# A nanobody against the quinol monooxygenase YgiN

The binder covered a mostly helical surface of YgiN, a quinol monooxygenase from Bacteroidota, where hydrophobic side chains lay among glutamines and glutamates. The target sequence may represent a single domain. All structures and binding outcomes here were computed from models of the complex, not measured.

Target: MIQSKENIVITATYQVGEENLPVVLELLRQVQSLSVLESGCMYYQAHQTMENPGEIFLYEIYENEKALNQHRLSQHFQEIVVQQIVPLLQSRNVSILKPII

Starting nanobody: QVKLQESGGGLVQPGESLTLSCAVSVRNFELFSFGWYRQAPGKQREMVASITKSGNAFYLDSVKGRFTVSRDNTKNTVKLQMNSLKPEDTAIYYCNALLVRKRKGSEYWGQGTQVTVSS

Predicted structure:
Amino acid sequence: MIQSKENIVITATYQVGEENLPVVLELLRQVQSLSVLESGCMYYQAHQTMENPGEIFLYEIYENEKALNQHRLSQHFQEIVVQQIVPLLQSRNVSILKPII
Amino acid sequence: QVKLQESGGGLVQPGESLTLSCAVSVRNFELFSFGWYRQAPGKQREMVASITKSGNAFYLDSVKGRFTVSRDNTKNTVKLQMNSLKPEDTAIYYCNALLVRKRKGSEYWGQGTQVTVSS
């Protein structure tokens, strides 16, 4: 999975109200299916917390900073994540991480 | 009221083409994103194509290159061009509309149109 210290790991936690959860989950399915096709995206998985269905956790790995930048400039990030998903969230926290080892 | 009405389904032979159309009755058509979903007997409904407010399209891998979604903001229509149809494309096809506002996503569905590709 991690192959280099240049790899960039993204974690994100979303909080989503009950009324918007089905729509957010479908939109995330679309984003995940498109993101895994990016040449620089090594891993992309959305998770739902088992005890709190409205809490979503994203775990993403990109080859390097250039690959992460290409993801964030992609049409599916801009058109689906930024314009459709983000407005539906109660909160969004994103961490950009370097592998230690 | 948001109303979606699909048309253009039918029975075709493998390799043939169909164009599905969705007439959308809204005042603010340009603010919606749209999708085409399908449901085959005994299967869950799946998205086959979507198109954003700005006209960017996204496709299920199995239809990519064969299907094209488009929108016409002047006629308030959404179309799905389906080329090189296969028996596995047989399903009821639904038009979907999504309006996203702060903290509120409003989703609307059409009644569906049957597409049957003979084996």

Residues are numbered sequentially along each chain, not by an antibody scheme. Every replacement was in the binder, and each round started from the parent sequence, the best design up to that point.

## CDR2 and the surface around target E79

In round 1, under S50→T, S54→K, N56→D and R101→E, predicted affinity moved sharply downward. The parent's S54 and N56 had both hydrogen-bonded to target E79, while S50 and R101 only grazed the target. The variant had no reliable pose, but aspartate at 56 would have traded a hydrogen-bond donor for a negative charge beside a glutamate, a plausible liability.

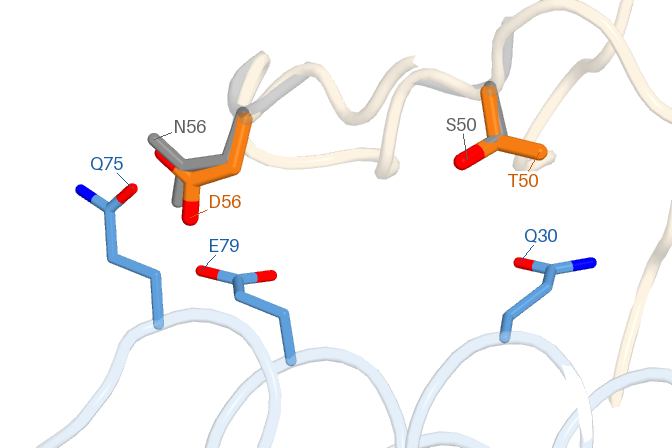
N56→D and S50→T on the parent's pose near target Q30, Q75 and E79, with old side chains gray, new ones orange and target residues blue. In every panel, a dashed line is a polar contact in that particular model; the text goes by what most predictions agree on, which may be fewer bonds.

In round 2, T52→R, F58→R and V100→L rendered the binder far less sticky in the model. T52 had hydrogen-bonded to target E79, F58 had rested on L34, Q75, H76 and I80, and V100 in CDR3 on Q84, P87 and L88. No dependable complex emerged. Arginine at 58 may have suited that partly hydrophobic patch poorly.

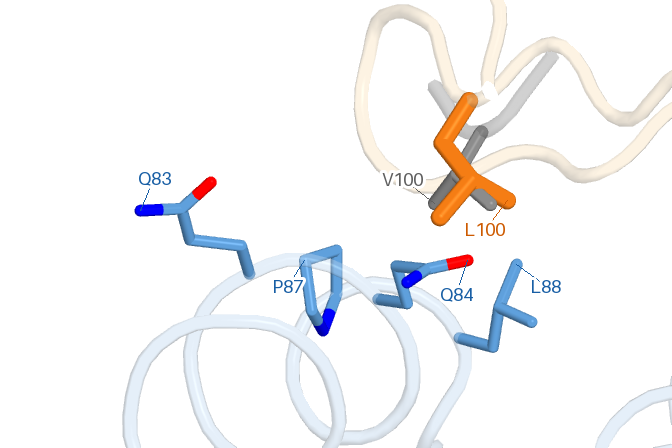
V100→L on the parent's pose, with target Q83, Q84, P87 and L88.

In round 3, F32→Y, F58→L and E107→L boosted predicted binding and were carried forward. The pose shifted, placing L58 against target Q30, S33 and L34. Position 32 still had no steady contact, and 107 only brushed the target. Binder S50 and S54 gained hydrogen bonds to target R29 and Q75, while binder S33 and T52 lost theirs to Q84 and E79. With so much rearranged, no single replacement could be credited.

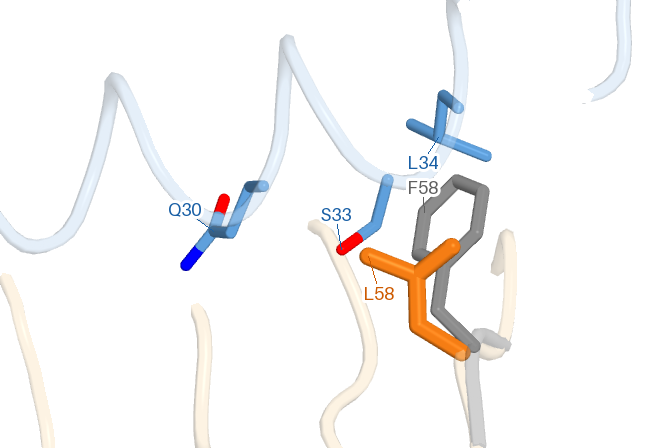
F58→L with target Q30, S33 and L34, the old binder overlaid on the new pose.

In round 4, with S50→T, T52→F, L58→S and S106→A, computed affinity rose, giving a new parent sequence. The pose shifted again. Where T52 had made only glancing contacts, F52 lay against target Q75, E79 and I80, and its broad ring may have supplied useful packing. S58 kept only L34, position 50 lost its bond to R29, and 106 still skimmed V23. Binder S33 regained its bond to Q84, and framework Y37 formed one to Q30.

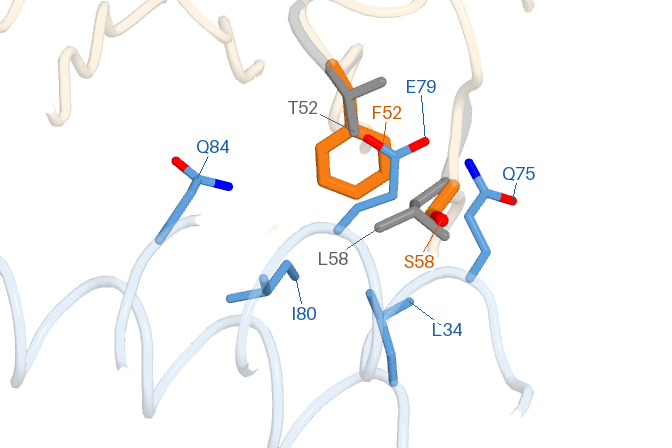
T52→F and L58→S with target L34, Q75, E79, I80 and Q84, the old binder overlaid on the new pose.

## Binder positions 54 to 59 and 98 to 100

In round 5, under S54→Y, Y59→W and L98→F, expected affinity moved steeply downward. S54 had bonded to target E79, Y59 had grazed L34 and L37, and L98 had nestled against V23 and L27. All three side chains grew, so crowding was a possible cause, though the model could not place the variant with confidence.

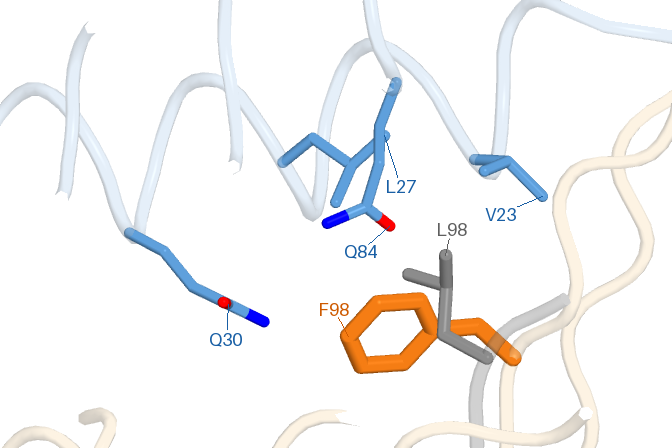
L98→F with target V23, L27, Q30 and Q84.

In round 6, T50→S, S58→L and K102→N made the binder stickier in the prediction, and all three were kept. Whereas S58 had touched target L34, L58 packed against Q75 and H76, probably covering that surface better than a small polar residue could. Position 50 still skimmed Q30, and 102 had no steady contact. Binder F52 exchanged Q75 for Q84, and V100 gained P87.

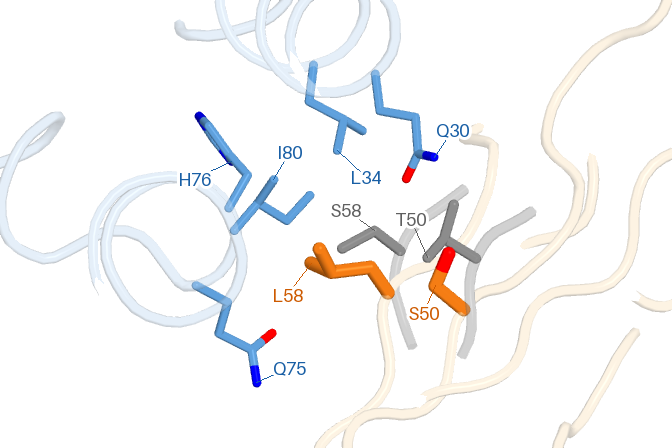
S58→L and T50→S with target Q30, L34, Q75, H76 and I80.

In round 7, S54→K, L58→H, Y59→L and V100→F greatly reduced predicted binding and left the pose uncertain. The set removed the serine bonded to target E79 and put a more polar residue where L58 had met Q75 and H76. It also enlarged position 100, where valine may already have filled the space beside Q84, P87 and L88.

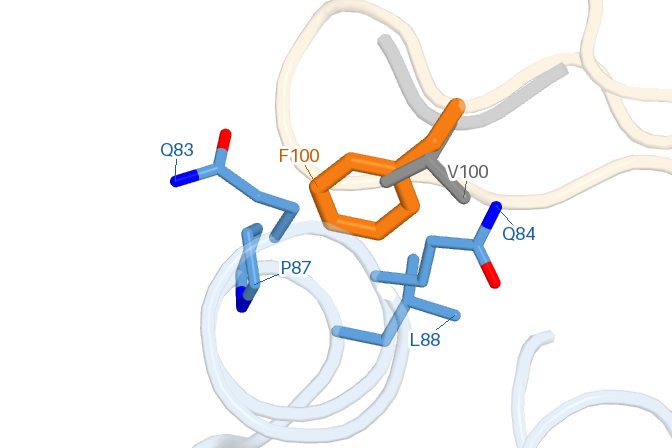
V100→F on the parent's pose, with target Q83, Q84, P87 and L88.

In round 8, with N56→H, Y59→E and L107→P, modelled affinity fell a long way. N56 had hydrogen-bonded to target E79, but H56 merely brushed Q75 and E79. Position 59 lost its light touch on L34, position 107 moved from E26 to V23, and binder F52 lost Q84. The missing hydrogen bond was a plausible contributor, though it was not tested alone.

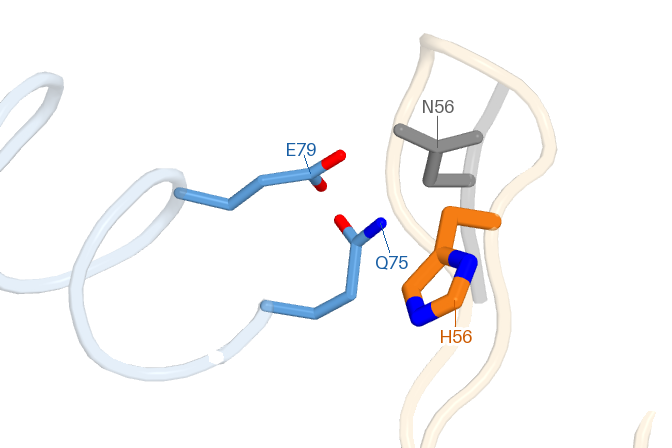
N56→H with target Q75 and E79.

## CDR3 and its neighboring contacts

In round 9, under F34→H, R103→K and L107→P, predicted affinity dropped heavily, with no trustworthy pose. Binder R103 had bonded through its backbone to target N20 and through its side chain to the backbone of L89. Lysine kept the charge but offered different hydrogen-bond geometry. Binder F34 had no steady target contact, so any effect there was probably indirect, and proline could have constrained the loop where L107 had met E26.

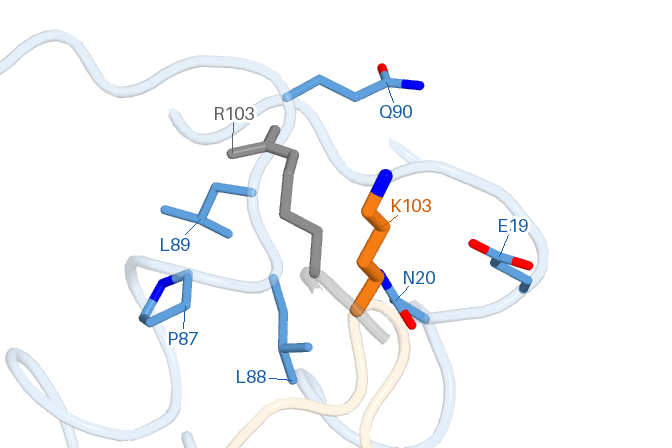
R103→K on the parent's pose, with target N20, P87, L88 and L89.

In round 10, S54→T, L58→R, L98→I and L107→R left the binder much less sticky in the model. No convincing pose was found. Arginines displaced leucines that had rested on target Q75 and H76 (position 58) and E26 (107). Threonine and isoleucine, both branched near the backbone, may also have fitted poorly where S54 had bonded to E79 and L98 had met L27 and Q84.

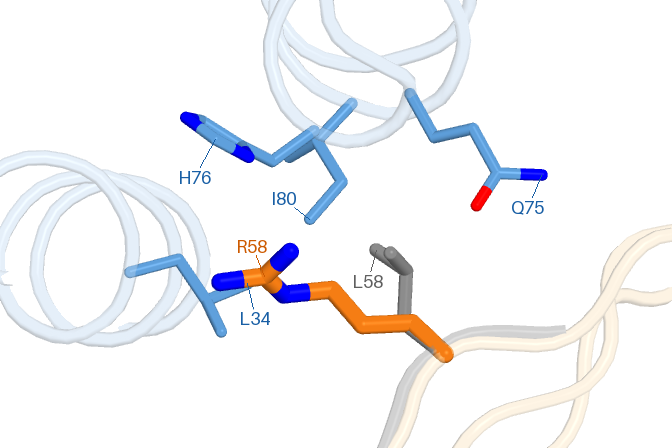
L58→R on the parent's pose, with target L34, Q75, H76 and I80.

In round 11, L98→P, R103→K and L107→R strongly reduced computed binding, and the pose was unresolved. All three altered CDR3 contacts, with target L27 and Q84, N20 and L89, and E26, respectively. Proline removed a backbone NH and may have distorted the base of the loop. Any attraction between R107 and E26 did not rescue the set.

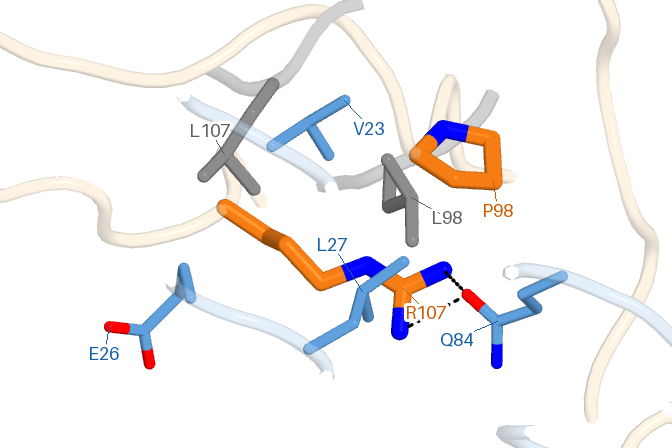
L98→P and L107→R with target V23, E26, L27 and Q84.

## The surface around target Q84 and N20

In round 12, with S33→R, Y59→I and G105→L, expected affinity fell sharply. Binder S33 had hydrogen-bonded to target Q84, the G105 backbone had bonded to N20, and Y59 had grazed L34. The two small residues may have sat too close to the target to accept long side chains, although no reliable complex was available to show this.

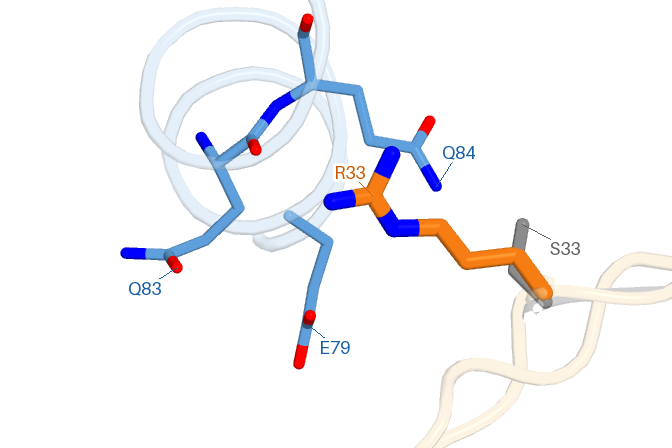
Binder S33→R on the parent's pose, with target E79, Q83 and Q84.

In round 13, under F52→W, L58→S and G105→M, predicted affinity moved far downward and the placement was uncertain. Tryptophan may have overfilled the site of F52 on target E79, I80 and Q84, and methionine may have crowded the approach to N20. Serine removed the leucine lying on Q75 and H76, but it had been part of the gain in round 4 and could not simply be blamed.

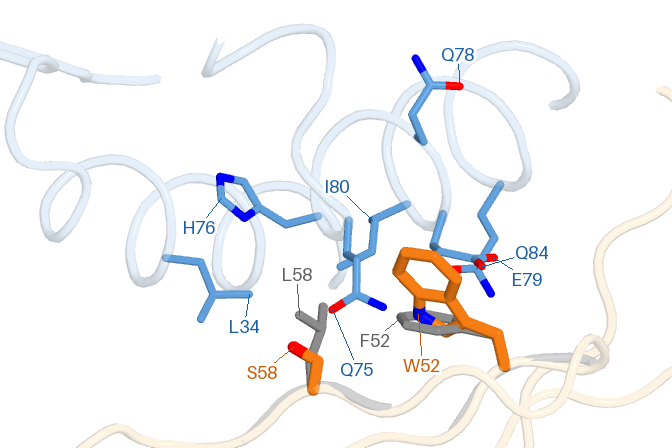
F52→W and L58→S on the parent's pose, with target Q75, H76, E79, I80 and Q84.

In round 14, Y59→F, G105→A and L107→T rendered the binder stickier in the prediction and entered the parent sequence. A105 retained the backbone bond to target N20 and added packing on V23 and L88, suggesting room for a methyl group where leucine and methionine may have been too large. F59 still grazed L34, while position 107 gave up E26 and only skimmed V23. Binder M47, L58 and L98 gained contact with Q30, I80 and V23, respectively.

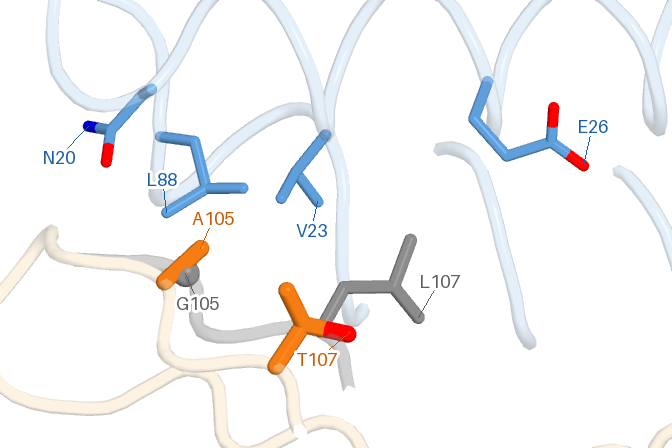
G105→A and L107→T with target N20, V23, E26 and L88.

In round 15, S33→M, F59→S and K104→R reduced modelled binding by a wide margin, leaving no dependable pose. Methionine could not reproduce the hydroxyl bond from binder S33 to target Q84, a likely cost. F59 had only brushed L34, and K104 had only brushed N20 and L88.

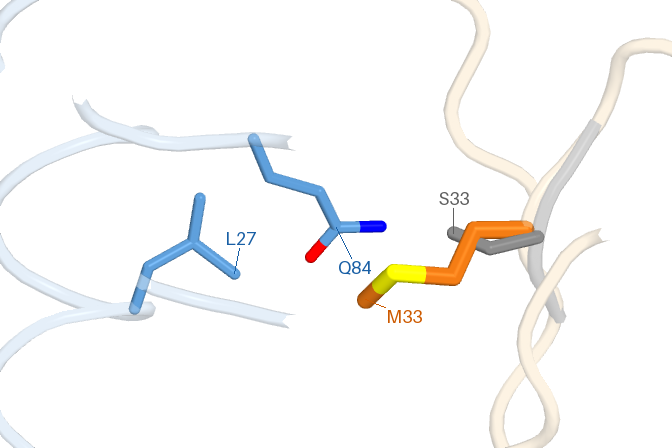
Binder S33→M on the parent's pose, with target L27 and Q84.

In round 16, with S54→P, F59→Y and T107→A, predicted affinity fell steeply. The binder adopted a different pose, in which P54 had no steady contact, Y59 grazed target L73 instead of L34, and A107 grazed L34 instead of V23. Losing the serine's bond to E79 and stiffening CDR2 may have prompted the move.

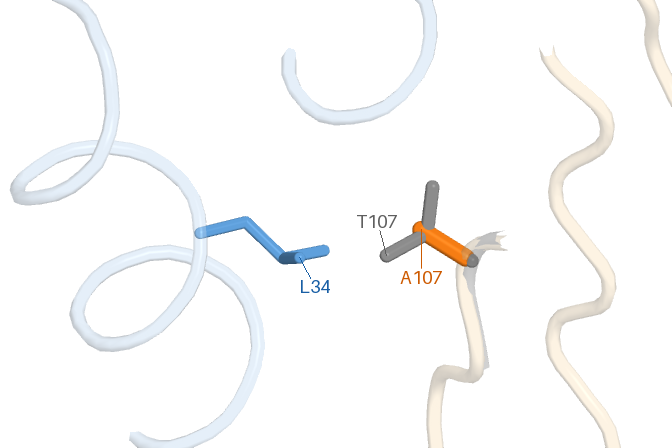
T107→A with target L34, the old binder overlaid on the new pose.

## The whole interface

The best design came from round 14, with a confidently modelled interface and far better predicted binding than the start. It carried F32→Y, T52→F, F58→L, Y59→F, K102→N, G105→A, S106→A and E107→T.

Best design: QVKLQESGGGLVQPGESLTLSCAVSVRNFELYSFGWYRQAPGKQREMVASIFKSGNALFLDSVKGRFTVSRDNTKNTVKLQMNSLKPEDTAIYYCNALLVRNRKAATYWGQGTQVTVSS

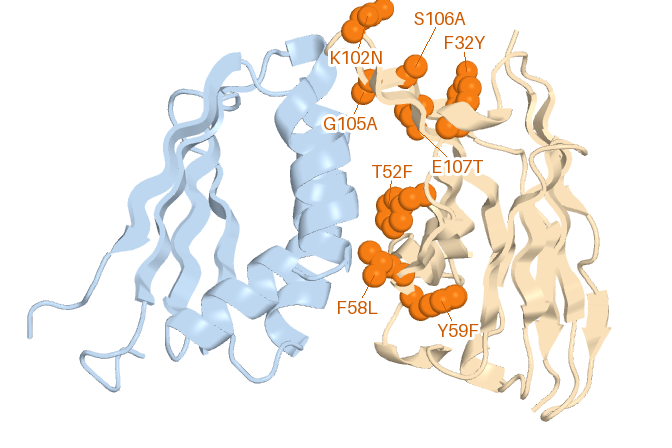
The final complex, with the target pale blue, the binder pale orange and side chains that differ from the start as orange spheres.

The predictions favored hydrophobic packing with closely matched sizes: binder F52 on target E79, I80 and Q84; L58 on L34, Q75, H76 and I80; L98 on V23 and L27; V100 on Q84, P87 and L88; and A105 on V23 and L88. Neutral hydrogen-bonding side chains accompanied these, with binder S54 and N56 meeting target E79, and binder S33 meeting Q84. R103 reached the target's L89 backbone, and the backbones of 103 and 105 held N20. In the framework, Y37 and M47 met target Q30, and D61 met L37.

Because replacements always came in groups, the cautions are inferences. The predictions disfavored sets that enlarged binder positions 33, 54 or 100, went beyond alanine at 105, put arginine or tryptophan at 52, placed arginine or histidine at 58, introduced proline, or gave up N56, L98 or R103.